The target is the anti-sigma factor antagonist from Chlamydiota.

Target sequence: MALMEGAIEISEEQEHGILIFHIKGRLDAISSPKAEKKIFEKINDGHYKLLMDFSEVSYLSSAGMRMLLSTSKKLKAFSGKLVLCCVTPNVMDVLKMSGFDHVLEITTSKELALSAFH

Starting nanobody, numbered sequentially along its chain: DVQLVESGGGLVQPGGSLRLSCAASGFTPSIDVRGWFRQAPGKEREFIGSILGFLGLTFYAVSEKGRFTISRDNSKNTLYLQMNSLRPEDTAVYYCAALMWGGGGFYNQYWGQGTLVTVSS

All structures and effects on binding described here come from computational prediction, and none has been measured.

With the starting nanobody as the reference, what does S50R/F59H/L99F do? It is predicted to impair binding severely. In the reference, binder S50 hydrogen-bonds to the backbone of target S98, binder F59 lies against target G99, F100 and V103, and binder L99 meets target V94 and M97. The mutant cannot be placed reliably. Crowding by arginine or a loss of nonpolar contact with histidine could contribute, but no single mutation can be blamed.

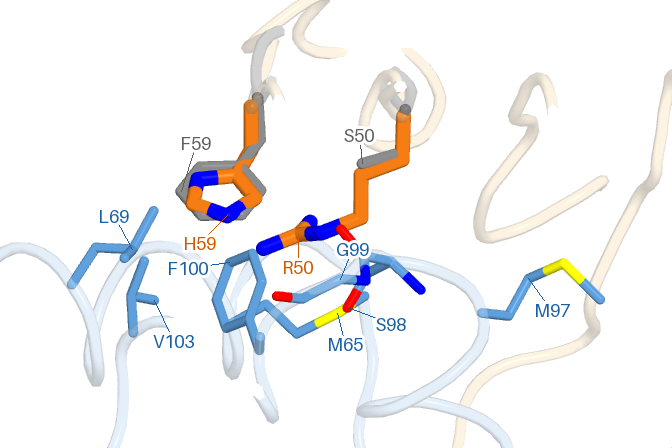
F59H and S50R overlaid on the reference pose near target S98, F100 and V103, with old side chains gray, new ones orange and target residues blue. Here and below, any dashes link polar atoms that lie close in one sampled model; the text follows the consensus of the predictions, so the two can differ.

How does S50T/L99E fare? It comes out far behind in the prediction, with no dependable binding geometry. Threonine keeps a hydroxyl but adds a branch, while glutamate brings a charge to where leucine touched target V94 and M97. Burying that charge is a plausible cost, although the threonine may also matter.

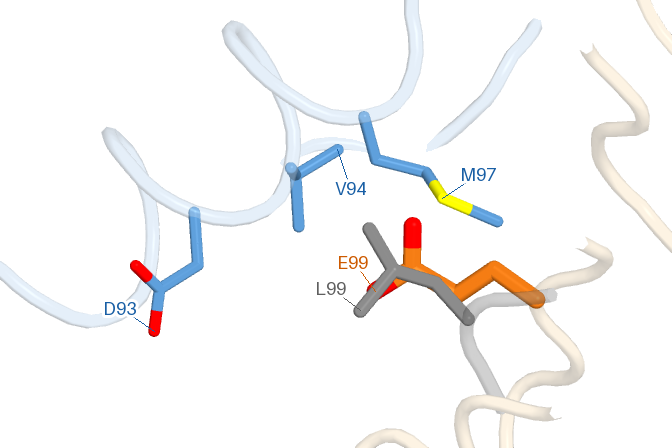
L99E beside target D93, V94 and M97.

What follows when F54I/F59S replaces two CDR2 rings? The pair is predicted to be deleterious, and its placement is uncertain. Binder F54 only grazes target S62, whereas binder F59 covers target G99, F100 and V103. A small polar serine would probably leave that hydrophobic patch exposed.

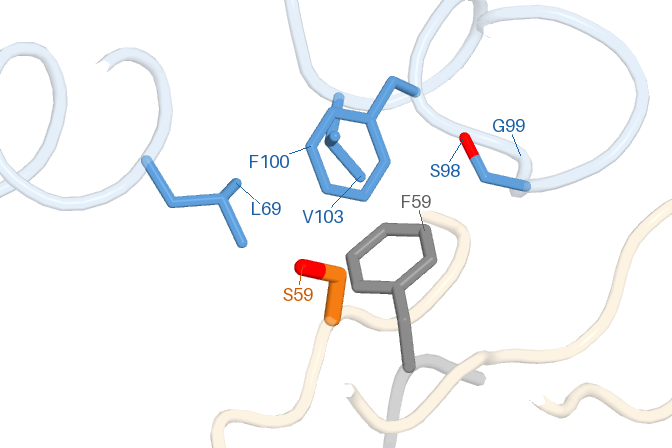
F59S beside target G99, F100 and V103.

What is the effect of L52I/W101F? It is predicted to be neutral, so the reference stays. Binder position 52 trades target M65 for S98 and F100. Binder F101 keeps the tryptophan's contact with target Y59 and adds S61, M65 and V94. Elsewhere, binder D32 gains packing with target S62 and binder L55 leaves target R66, for no net advantage.

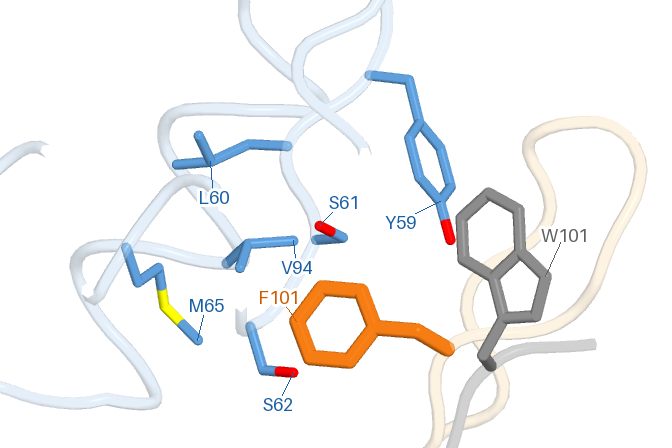
W101F near target Y59, S61, M65 and V94, with the old binder overlaid on the new pose.

Where does V33L/S50D/Y107W stand? It is far inferior by the score and has no reliable pose. In the reference, binder V33 fits against target M65, M97 and S98, and binder Y107 hydrogen-bonds to the backbone of target L60. Tryptophan lacks tyrosine's hydroxyl, leucine needs more room than valine, and aspartate puts a charge by target S98. Any of these could hurt.

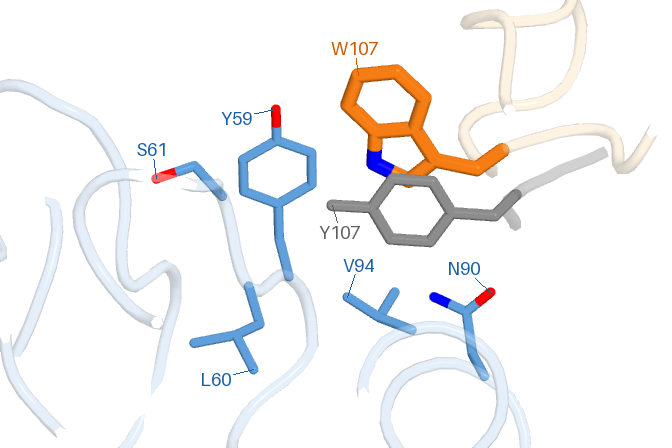
Y107W overlaid on the reference pose near target Y59, L60, N90 and V94.

What happens with G102V/Y107G in CDR3? The mutant is predicted to impair binding. Binder G102 has no lasting target contact, but removing the ring of binder Y107 takes away a side chain that rests on target Y59, N90 and V94. That loss seems the likelier cause, though there is no trustworthy pose to confirm it.

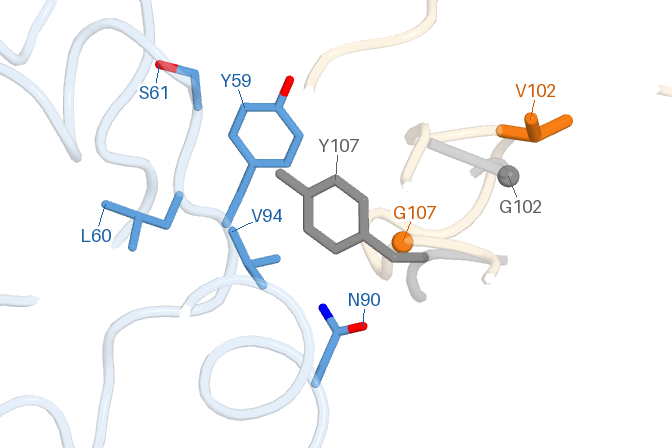
Y107G and G102V overlaid on the reference pose near target Y59, N90 and V94.

How does Q109F compare? It is predicted to be beneficial and becomes the reference. Glutamine touched only target M97, while phenylalanine spans target D93, V94 and M97, suggesting that a broad nonpolar face suits this stretch of helix. The pose also shifts: binder F54 settles against target S62 and M65, binder W101 hydrogen-bonds to the backbone of target L60, and binder V33 and L52 lose target M65.

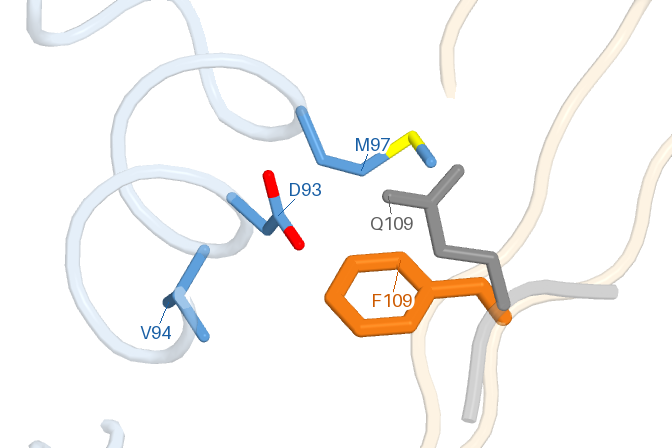
Q109F beside target D93, V94 and M97.

With Q109F in place, what does T58I do? It is about level by the score and is not kept. Neither threonine nor isoleucine makes steady contact with the target here, which probably explains the indifference, even though binder L52 picks up target S98.

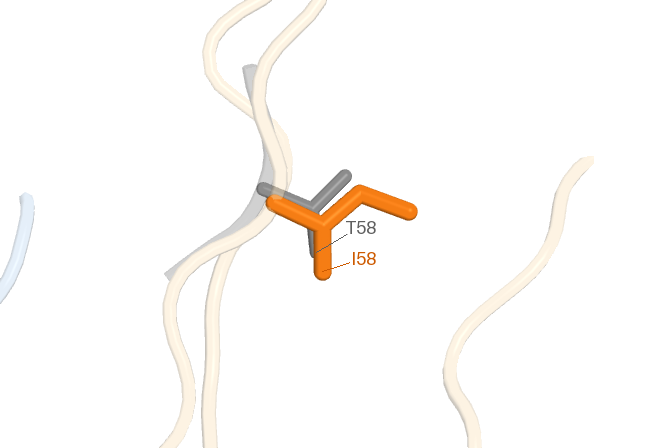
T58I, with no target residue near enough to draw.

What comes of F109I? This mutation is predicted to be strongly deleterious. The complex is too uncertain to read new contacts from, but the shorter, branched isoleucine presumably cannot cover target D93, V94 and M97 as the ring does. Hydrophobicity alone appears insufficient.

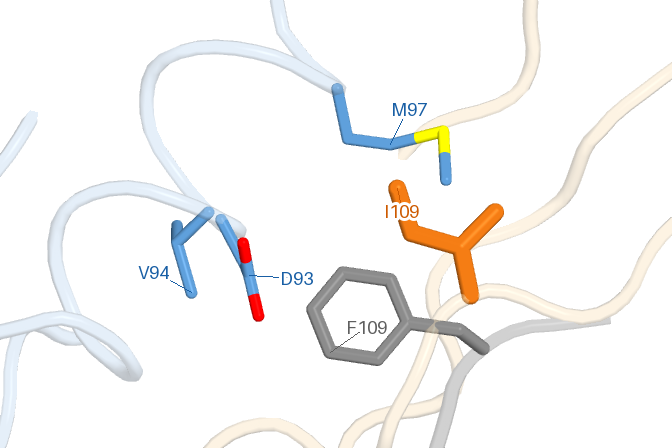
F109I overlaid on the reference pose near target D93, V94 and M97.

How does the binder respond to G53S? The mutant falls far behind in the prediction and cannot be positioned with confidence. Binder G53 has no stable target contact, so contacts do not explain the result.

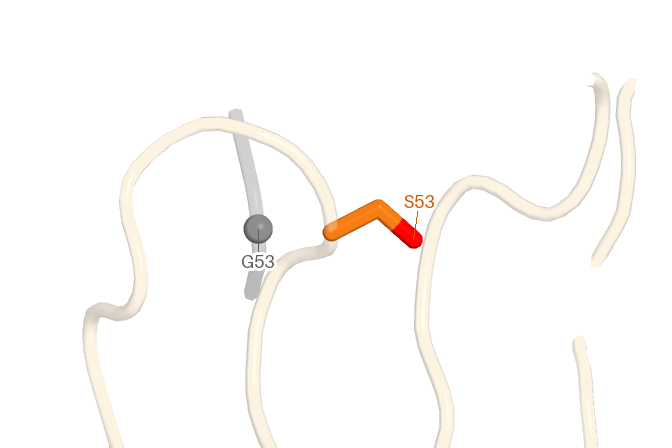
G53S overlaid on the reference pose, with no target residue near enough to draw.

What about F59Y/G105I/F109K? It is predicted to impair binding greatly, and no clear pose emerges. Tyrosine adds a hydroxyl near hydrophobic target L69, F100 and V103, and isoleucine adds bulk where glycine skimmed target R26 and Y59. Lysine replaces the ring over target D93, V94 and M97. Any attraction to the aspartate is evidently not enough to save this combination.

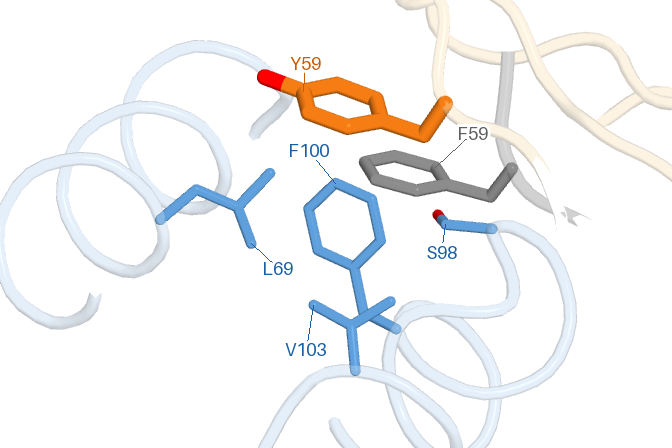
F59Y beside target L69, F100 and V103.

What does the combination L52I/G53S/W101F give? It comes out ahead in the prediction and becomes the reference. Binder I52 adds target S98 to the leucine's contact with target F100, which binder L55 now reaches too. Binder F101 retains target S61, S62, M65 and V94 but gives up Y59 and the hydrogen bond to L60. Binder S53 makes no steady contact.

G53S alone was strongly deleterious in the prediction, and L52I/W101F was neutral before Q109F. The mutations therefore seem to depend on their context, perhaps because neighboring positions 52 and 53 shape CDR2 together.

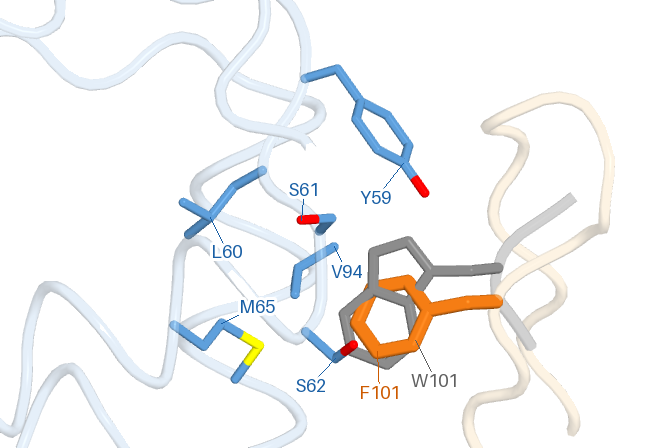
W101F beside target S61, S62, M65 and V94.

How does V33I/G105Y perform? It is superior by the score, and both mutations are carried forward. Valine reached only target S98, while the slightly larger isoleucine also meets M65 and M97. Tyrosine lies against target R26 and Y59, which glycine hardly reached. Both plausibly fill spare space, though their contributions cannot be separated. Binder S50 and L99 gain packing elsewhere, while binder L55, F101 and Y107 lose some.

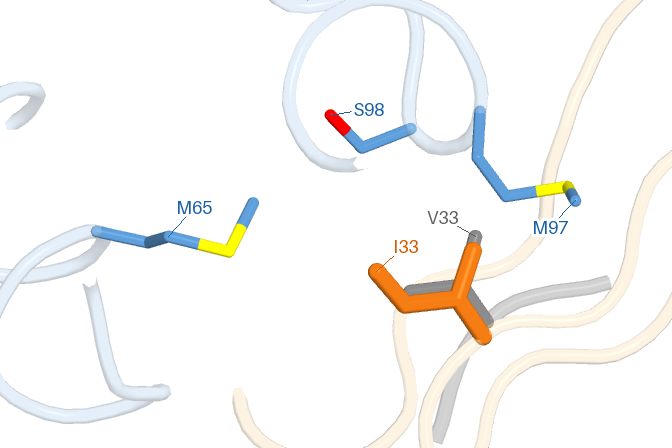
V33I beside target M65, M97 and S98.

What is the result of L55Y/Y107F? The pair is predicted to be highly deleterious. Binder position 55 loses target R66 and F100, and position 107 loses target Y59, N90 and V94 along with the hydrogen bond to the L60 backbone. The pose shifts, and binder I52 comes away from target S98 and F100. The missing hydroxyl may have anchored CDR3, but the larger residue at 55 could also be responsible.

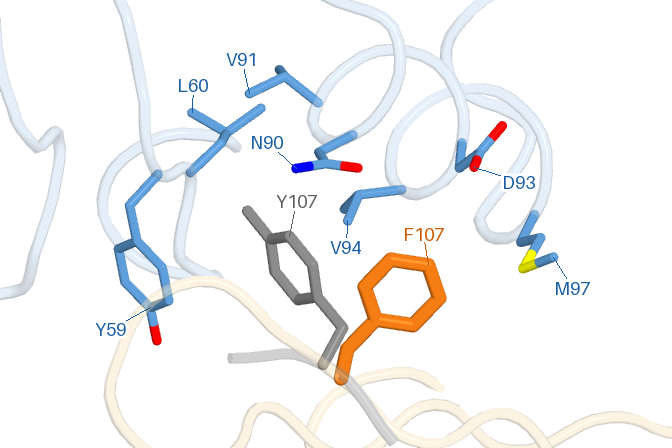
Y107F with target Y59, L60, N90 and V94.

Where does Y105S/F106G/F109I land? It is inferior by the score. Binder S105 only brushes target R26, and binder I109 keeps target M97 but not D93 or V94. Binder position 106 remains marginal, while binder Y107 trades its hydrogen bond to target L60 for one to the N90 backbone. Reduced aromatic coverage is a reasonable explanation.

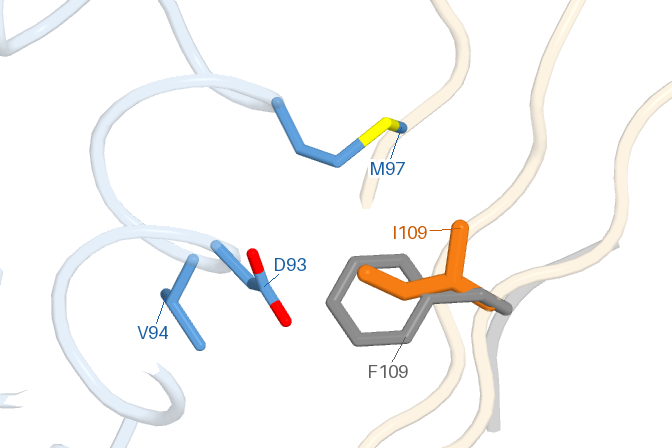
F109I beside target D93, V94 and M97.

What does enlarging a ring through F59W do? It is predicted to impair binding sharply. Tryptophan keeps target F100 and V103, adds L69 and S98, and hydrogen-bonds to the S98 backbone. However, binder I33 and F37 lose target M97, and binder S50 loses its packing against target S98. The larger ring seems to gain local contacts at the expense of the central fit.

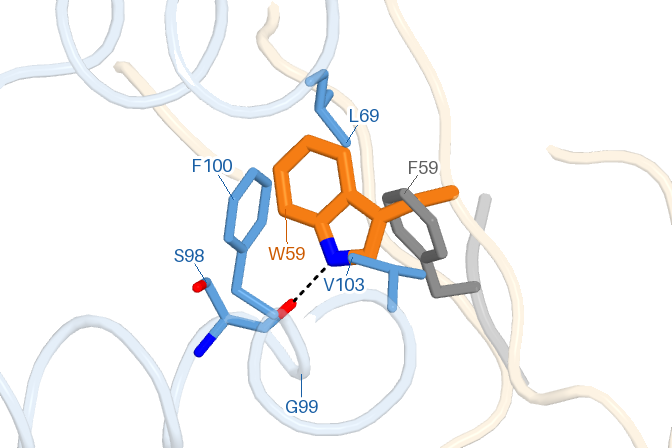
F59W beside target L69, S98, F100 and V103.

How does L57A/Y105S/Y107P turn out? It comes out behind in the prediction. Alanine loses only a glancing contact with target L69, but serine scarcely reaches target R26 and Y59. Proline just skims target Y59 and V94 and cannot supply the hydrogen bond to L60. Losing the tyrosines probably outweighs gains such as binder F106 meeting target N90.

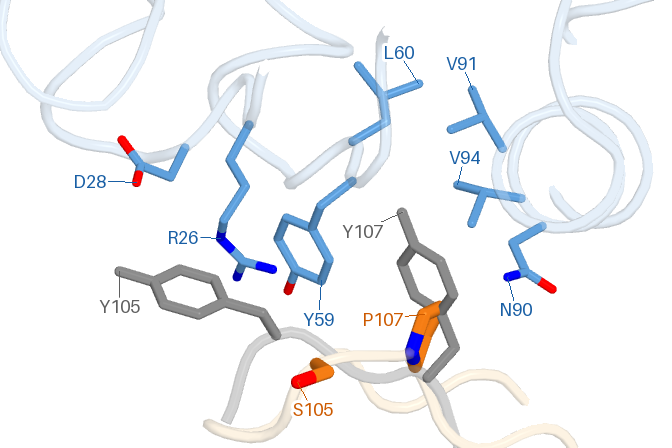
Y107P and Y105S near target R26, Y59, L60 and V94.

And what of L57F/F109V? This mutant is predicted to be deleterious. Binder F57 makes fuller contact with target L69 than leucine did, but binder V109 leaves target D93 and V94 and hardly reaches M97. Although the mutations are not separated, the result fits a preference for phenylalanine at 109.

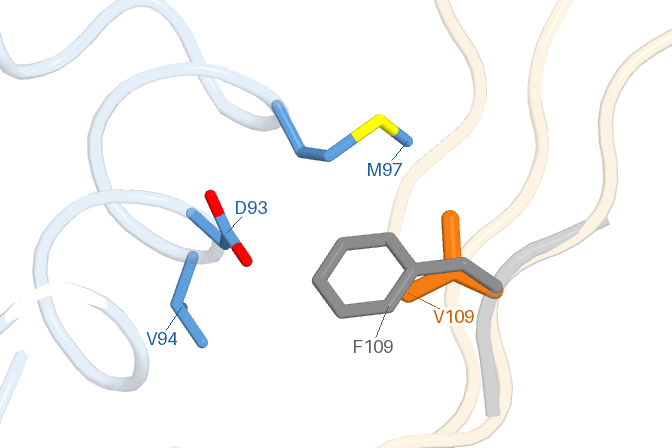
F109V beside target D93, V94 and M97.

The best design overall carries V33I/L52I/G53S/W101F/G105Y/Q109F. It is far superior to the start by the score, and its interface is predicted with confidence.

Final sequence: DVQLVESGGGLVQPGGSLRLSCAASGFTPSIDIRGWFRQAPGKEREFIGSIISFLGLTFYAVSEKGRFTISRDNSKNTLYLQMNSLRPEDTAVYYCAALMFGGGYFYNFYWGQGTLVTVSS

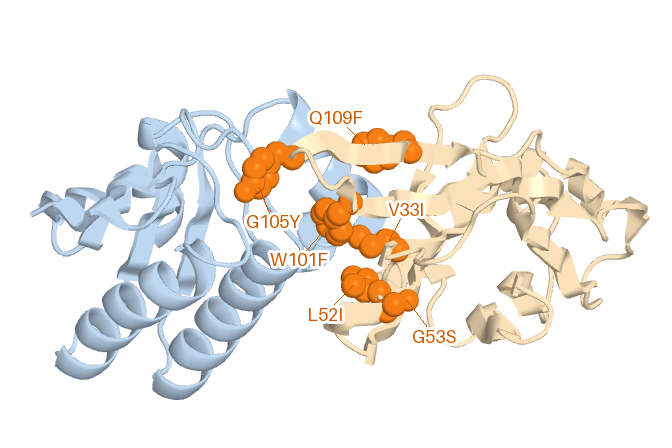
The final complex, with the target pale blue, the binder pale orange and side chains that differ from the start as orange spheres.

The predictions favor a largely hydrophobic cradle around target V94 and M97, built from binder I33, F37, A97, L99, F109 and W111. Phenylalanine at 109 has the clearest individual support. Beside this cradle, they favor a small polar S50 bonded to the backbone of target S98, and a phenylalanine at binder 59 over target F100 and V103. In CDR3, binder Y107 supplies both a ring and a hydrogen bond to target L60. Binder I52, S53 and F101 are favored as a set, as is I33 with an aromatic Y105 against target R26 and Y59.

The predictions argue against smaller aliphatic residues at binder 109, tryptophan at 59, and G53S without its partners. Mutants that replace binder S50 or Y107, or put a charge at 99 or 109, also fall behind, though that evidence comes only from combined mutations.